Replacements in a minibinder against a bacterial 4Fe-4S ferredoxin

Target, 4Fe-4S ferredoxin: MDKILVVRSERCMACKTCVLECAAAHSEEKTLESAVNAEEIRFPRIILEYEESETFPIHCRHCKDAPCIAVCPTQAMSRPNEESPVILNRDKCIGCNACIIVCPFGVIKRDSDGKTLTKCDLCYERLEEGKDPACAAGCPTGAIKYVEVSELNLEKRKESIRKYKVSLEKG

Starting binder: GKYNIVYKIFRYLFIHDDKPNEKIDKKAIKRILKKYTKKMTKKEFKEFIKYLKKELKKPEDPRISRKTIKLIIKEVKIVIKKL

Folding the sequences together gives this model.
């Protein structure tokens, strides 16, 4: 996968739209109504951390060399194929918490049933339909975007060049 | 009515909360109301307030605090004044 979710927290206005869009995308009918009316309501798969006056959307990074896959005793945590995000199969999960312990981002948590775990799946059903992950597609400020790594790197190189030129002008 | 879904949206925003005392930002309440009450009439907003006041009289729901319900009522009253 050559695309990643990128968060620019300075653009986040704490509207919680990403949480609601995530819920809708993982609901039976793909609607917010079905998500909030479900018999078993599931925890959201994107996490908003509030620090002072700022809000930080935190999400699974779908790591290439994923510690959560390596430690999973039942292979509930896996990639179905090389191009897939890291997927948690709830039917195979025994709730041992090993993946929670090793995740460097703290994005795996026990679900609302207290028995199984939950994690972002990068909305891979939407990806197969040619759509962006719901949190990125729904973000009104662009604080969450789904972008090509090459495009992100190009932007970073352009910024580095601008900083270099400013440094020379100050000399 | 239409306000039932709006109330459930607010409850859902707390369900992910492994921090049950986390405060909902007033700005977030305003944005949720603006987005999800576009088709509600003044009468329906008044019914929503009545419903929320009934919820305050019940034992506190562990998913949504009385403080949060009071904030929602305050913001809905502001919306009614602008109608």

All structures and binding effects below, however plausible, were computed and not measured.

Mutant 1. E47D shortened an acidic residue in binder helix 3 that had no lasting contact with the target. The replacement was predicted to be neutral. D47 also stayed clear of the target, and the starting binder remained the working design.

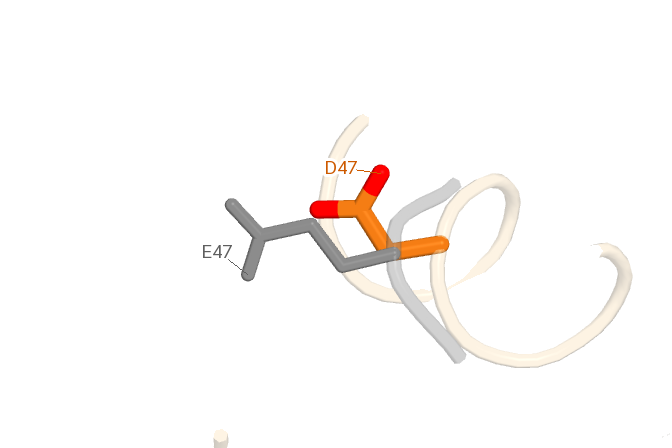
E47D, with no target residue near enough to draw; close-ups show old side chains in gray, new ones in orange and target residues in blue. Only one of the repeated predictions is pictured each time, with dashes for its possible hydrogen bonds; only those that persist from model to model count as bonds in the text.

Mutant 2. I9L/Y12F/R31E altered helices 1 and 2. I9 had touched target L20 and L32, and R31 target M13 and C15. Y12 had lain against target A23, V36, I41 and P44, hydrogen-bonding to the R42 backbone. The modelled interface deteriorated. E31 kept its neighbours, but L9 lost L20, and F12 gained L20 while losing P44 and the hydrogen bond. The missing hydroxyl may have mattered, though it was not tested alone.

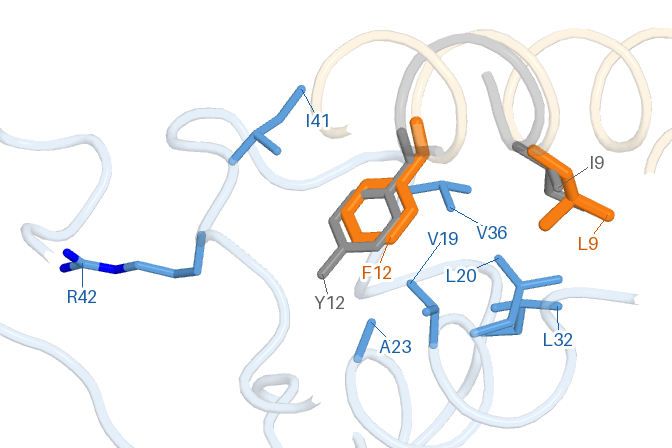
Y12F and I9L near target L20, L32, V36 and R42.

Mutant 3. Y12H/I32L changed the same tyrosine and a helix 2 residue that grazed target C15. It scored below the working design. L32 brushed target C15 and L20, while H12 retained only A23 and V36. Histidine was probably too short to reach the R42 backbone.

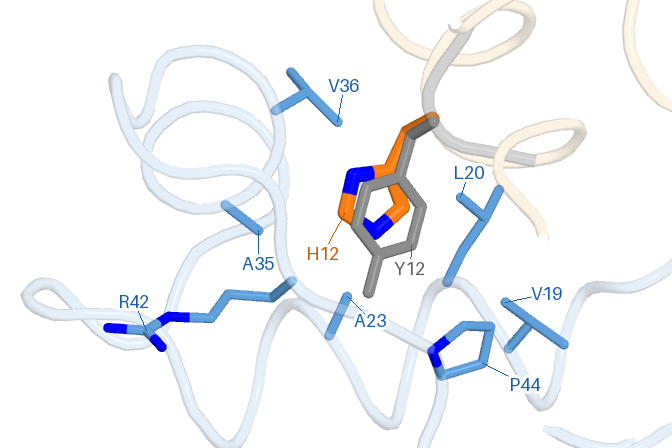
Y12H near target A23, V36, R42 and P44.

Mutant 4. D17G/K27R/R31F replaced loop residue D17 and helix 2 residue K27, neither in steady contact, along with R31, which lay on target M13 and C15. It was predicted to stabilize the complex and became the working design. G17 made no steady contact, R27 hydrogen-bonded to the target S53 backbone, and F31 added target P140 to its partners. An aromatic ring plausibly suited this nonpolar patch, although the credit could not be divided among the replacements.

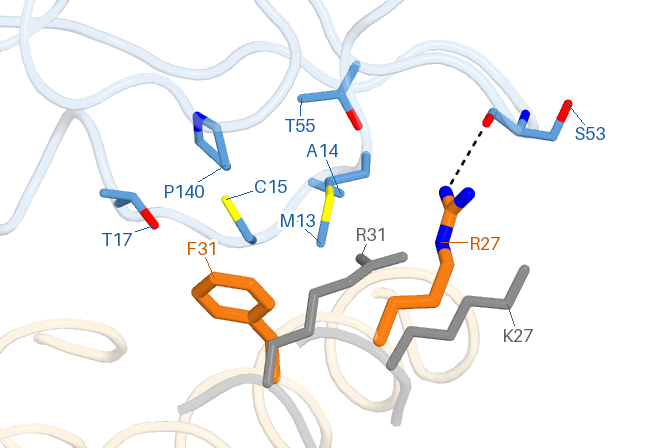
R31F and K27R near target M13, C15, S53 and P140.

Mutant 5. I9W/L13W enlarged two helix 1 residues. I9 had rested on target L20 and L32; L13 had touched target K16, V19 and L20, with its backbone hydrogen-bonded to K16. The pair was expected to reduce affinity sharply. Most contacts survived, but W13 lost V19, and binder R63 left target I41. The rings may have been too bulky for close helix packing.

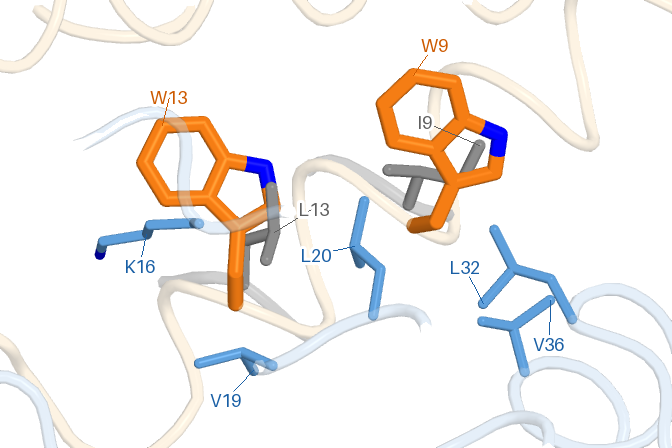
L13W and I9W near target K16, V19, L20 and L32.

Mutant 6. L13F/Y36L changed L13 again, together with helix 2 residue Y36, which lay on target L20 and L32. The modelled interface deteriorated greatly. F13 lost both its packing and its hydrogen bond with target K16, and binder L36 no longer held any contact. Crowding at position 13, a gap at 36, or both could have been responsible.

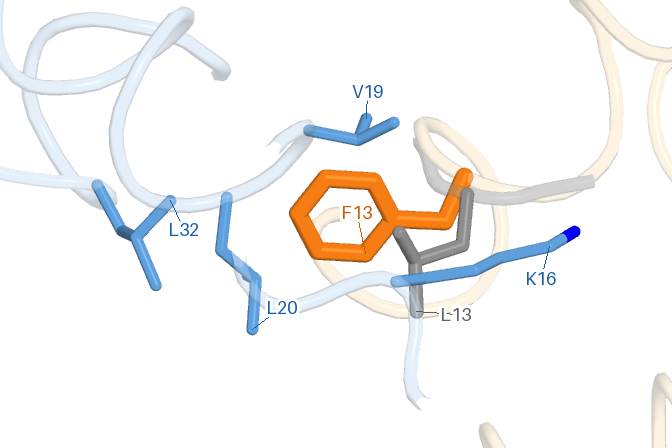
L13F near target K16, V19, L20 and L32.

Mutant 7. K8N replaced a helix 1 lysine that touched target V36 and hydrogen-bonded to target N37. It was predicted to be beneficial and was carried forward. N8 kept both interactions, and binder I9 now also reached V36. The shorter amide perhaps made the same bond with less flexibility to give up.

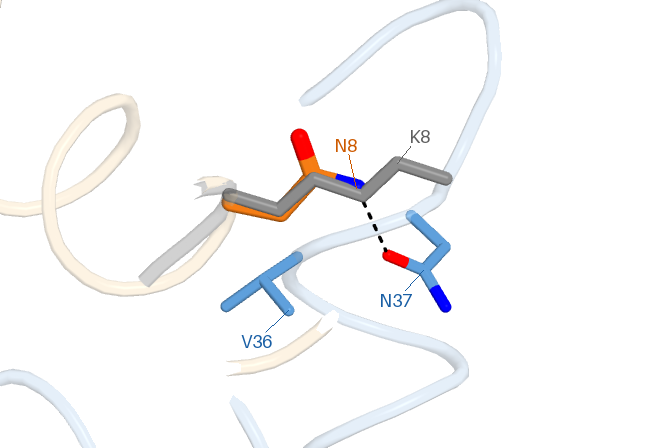
K8N beside target V36 and N37.

Mutant 8. Y12W/R63L exchanged the tyrosine, by now also touching target V19, and a loop arginine resting on target I41. It scored far below the working design. W12 kept all the tyrosine's partners and added target L20, whereas L63 lost contact. Strain from the larger ring or loss of the arginine was possible, but the contacts did not settle the cause.

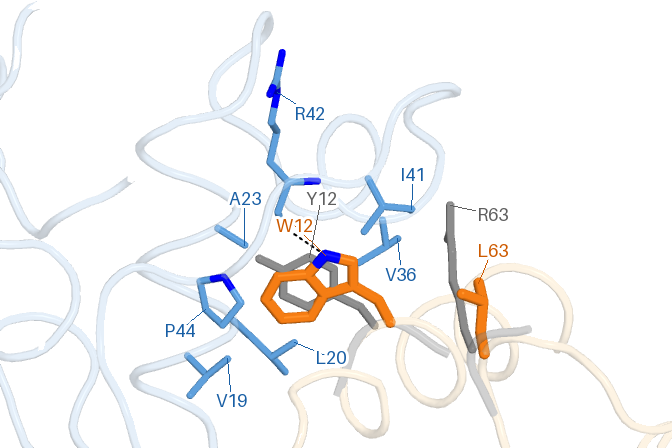
Y12W and R63L near target L20, I41, R42 and P44.

Mutant 9. V6I enlarged a helix 1 residue with no steady target contact. The replacement was predicted to be deleterious. I6 made no such contact either, so the interface offered no explanation.

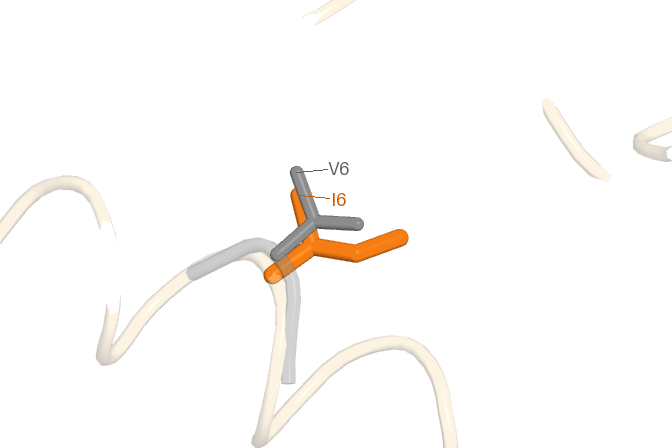
V6I, with no target residue close enough to show.

Mutant 10. Y12L/Y36F/R63F combined changes at the hydrogen-bonded Y12, at Y36 on target L20 and L32, and at R63 on target I41. It was predicted to destabilize the complex severely. F36 kept its partners and F63 moved to target F43 and S112. L12 held only A23 and V36, making the loss of tyrosine's reach and hydrogen bond a likely contributor.

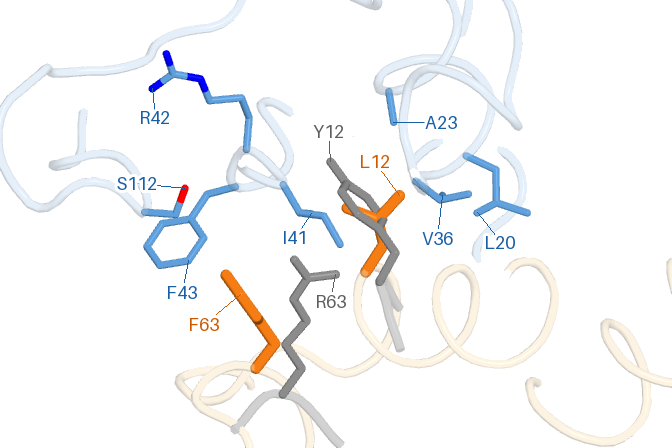
Y12L and R63F near target A23, V36, F43 and S112.

Mutant 11. I9M replaced the isoleucine lying against target L20, L32 and V36. Expected affinity was essentially unchanged, and I9 was retained. M9 touched the same residues, suggesting that a flexible hydrophobic chain of similar size served equally well.

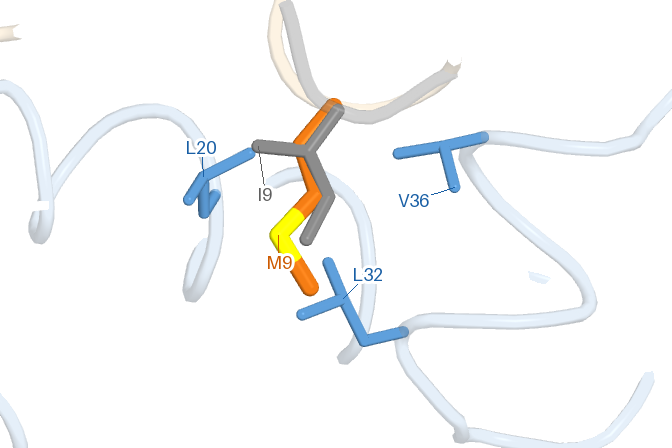
I9M against target L20, L32 and V36.

Mutant 12. F31E/K35Y altered helix 2, where F31 covered target M13, C15 and P140, and K35 grazed target T17 and E21. The modelled interface became much worse. E31 lost P140, while Y35 only brushed M13 and P140. A carboxylate was probably a poor substitute for the ring on this nonpolar surface.

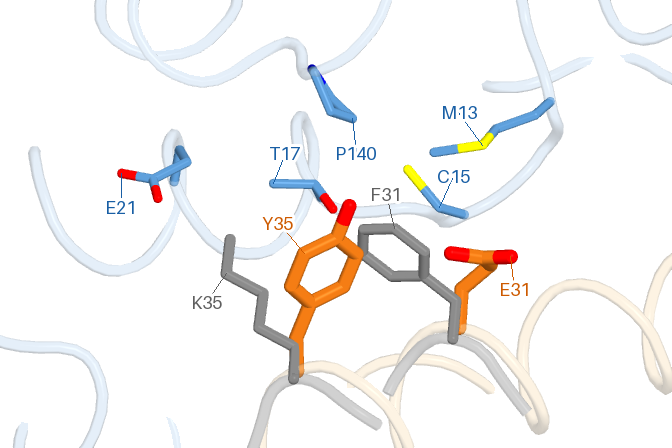
F31E and K35Y near target M13, C15, E21 and P140.

Mutant 13. A28S added a hydroxyl to a helix 2 residue touching target K16. It scored below the working design. S28 kept K16 and hydrogen-bonded to the target A14 backbone. Elsewhere, binder F14 left K16, and binder D25 took over from I24 against target Y50. The new bond may not have repaid those shifts and the cost of stripping water from the hydroxyl.

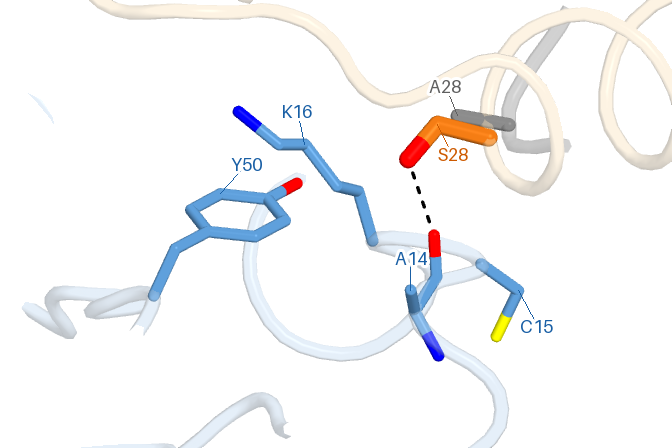
A28S near target A14, K16 and Y50.

Mutant 14. L13I/K19S changed the leucine on target K16, V19 and L20, and a loop lysine that skimmed target Y50. The pair was expected to enhance affinity and joined the working design. I13 lost V19 but kept L20 and both interactions with K16, while S19 settled against Y50. Binder I15 and H16 gained target P44, and H16 hydrogen-bonded to target K109, although binder F14 and A28 left K16. A better-seated loop may have explained the gain, but neither replacement was isolated.

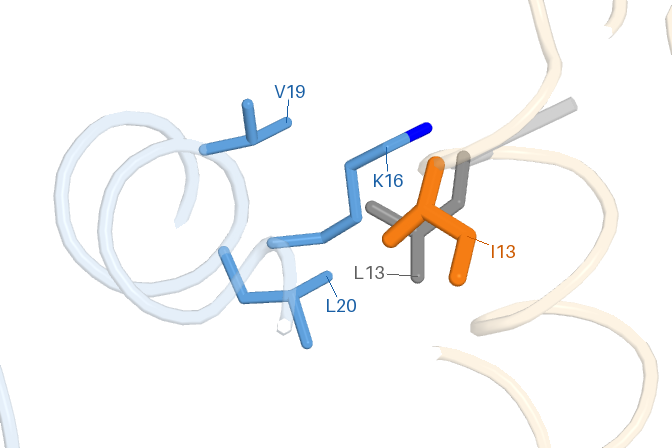
L13I beside target K16, V19 and L20.

Mutant 15. I15L swapped a loop residue lying on target F43 and P44 for its isomer. It scored level with the working design, which kept I15. L15 had the same partners, so the position of the branch apparently mattered little.

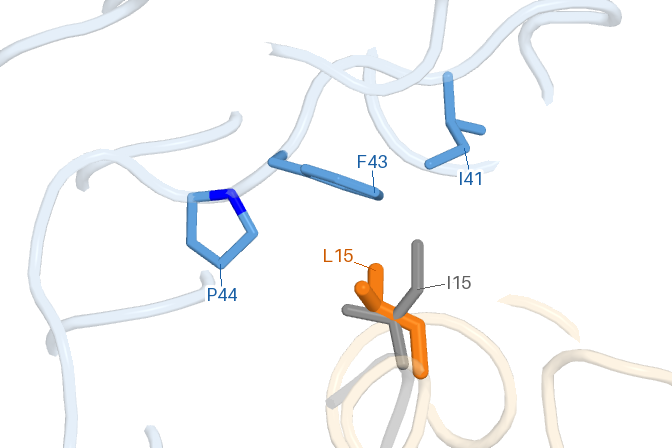
I15L near target I41, F43 and P44.

Mutant 16. Y12R replaced the tyrosine spanning target V19, A23, V36, I41 and P44 and bonded to the R42 backbone. It was predicted to destabilize the complex. R12 preserved the hydrogen bond and gained target L20, but lost V19, I41 and P44. The bond alone was apparently insufficient when a charged chain took the ring's place in this hydrophobic pocket.

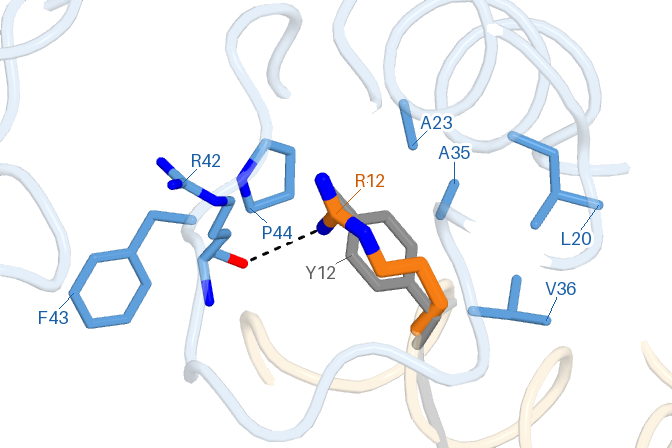
Y12R near target L20, A23, V36 and R42.

Mutant 17. N8K/R27K/F31K put lysines where N8 had engaged target V36 and N37, R27 had touched target M13, and F31 had covered target M13, C15 and P140. It was predicted to be strongly deleterious. K8 kept its partners, but binder I9 lost V36; K27 only grazed M13, and K31 lost P140. Undoing K8N and placing a charge on the nonpolar patch probably both contributed.

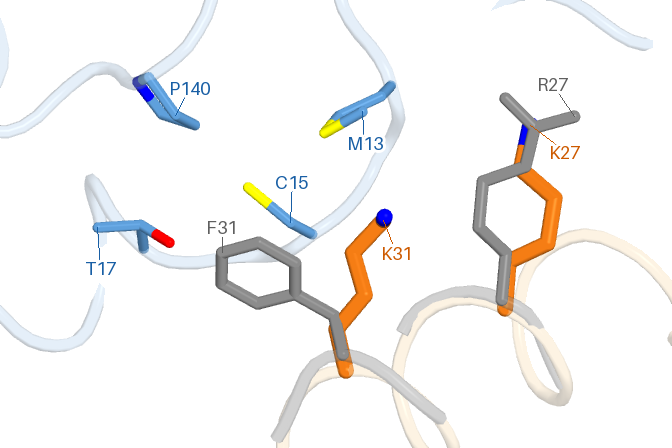
F31K and R27K near target M13, C15 and P140.

The best design was mutant 14, carrying K8N/L13I/D17G/K19S/K27R/R31F. It scored far above the starting binder, with a confidently predicted interface.

Final binder: GKYNIVYNIFRYIFIHGDSPNEKIDKRAIKFILKKYTKKMTKKEFKEFIKYLKKELKKPEDPRISRKTIKLIIKEVKIVIKKL

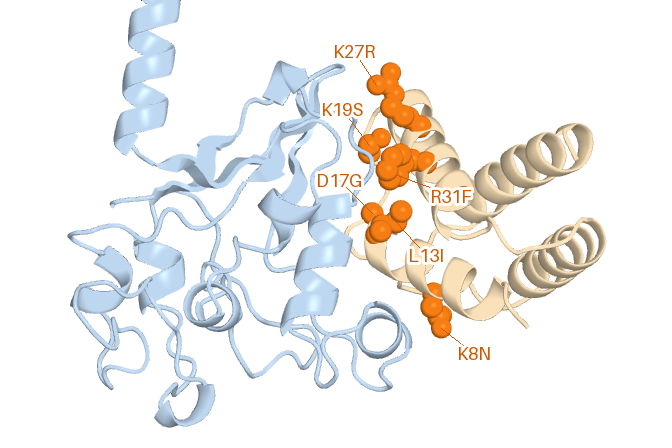
The final complex, with the target in pale blue, the binder in pale orange and side chains that differ from the start as orange spheres.

The predictions favored a hydrophobic helix 1 face anchored by binder Y12, which combined packing from target V19 to P44 with a hydrogen bond to the R42 backbone. Every mutant lacking this tyrosine fared worse, though only Y12R changed it alone. Around target L20, the predictions favored medium aliphatic side chains, I or M at binder position 9 and I at 13, with Y36 alongside. At position 8, asparagine was preferred to lysine opposite target N37.

Further out, the favored design placed an aromatic F31 on target M13, C15 and P140, with R27 nearby. Its loop offered an aliphatic residue at 15 and H16 to target F43 and P44, and a small S19 to target Y50, while binder R63 rested on target I41. Several of these preferences came from combined replacements and remained tentative. The predictions argued against aromatic bulk at binder positions 9 and 13, charge at 12 or 31, serine at 28 and isoleucine at 6.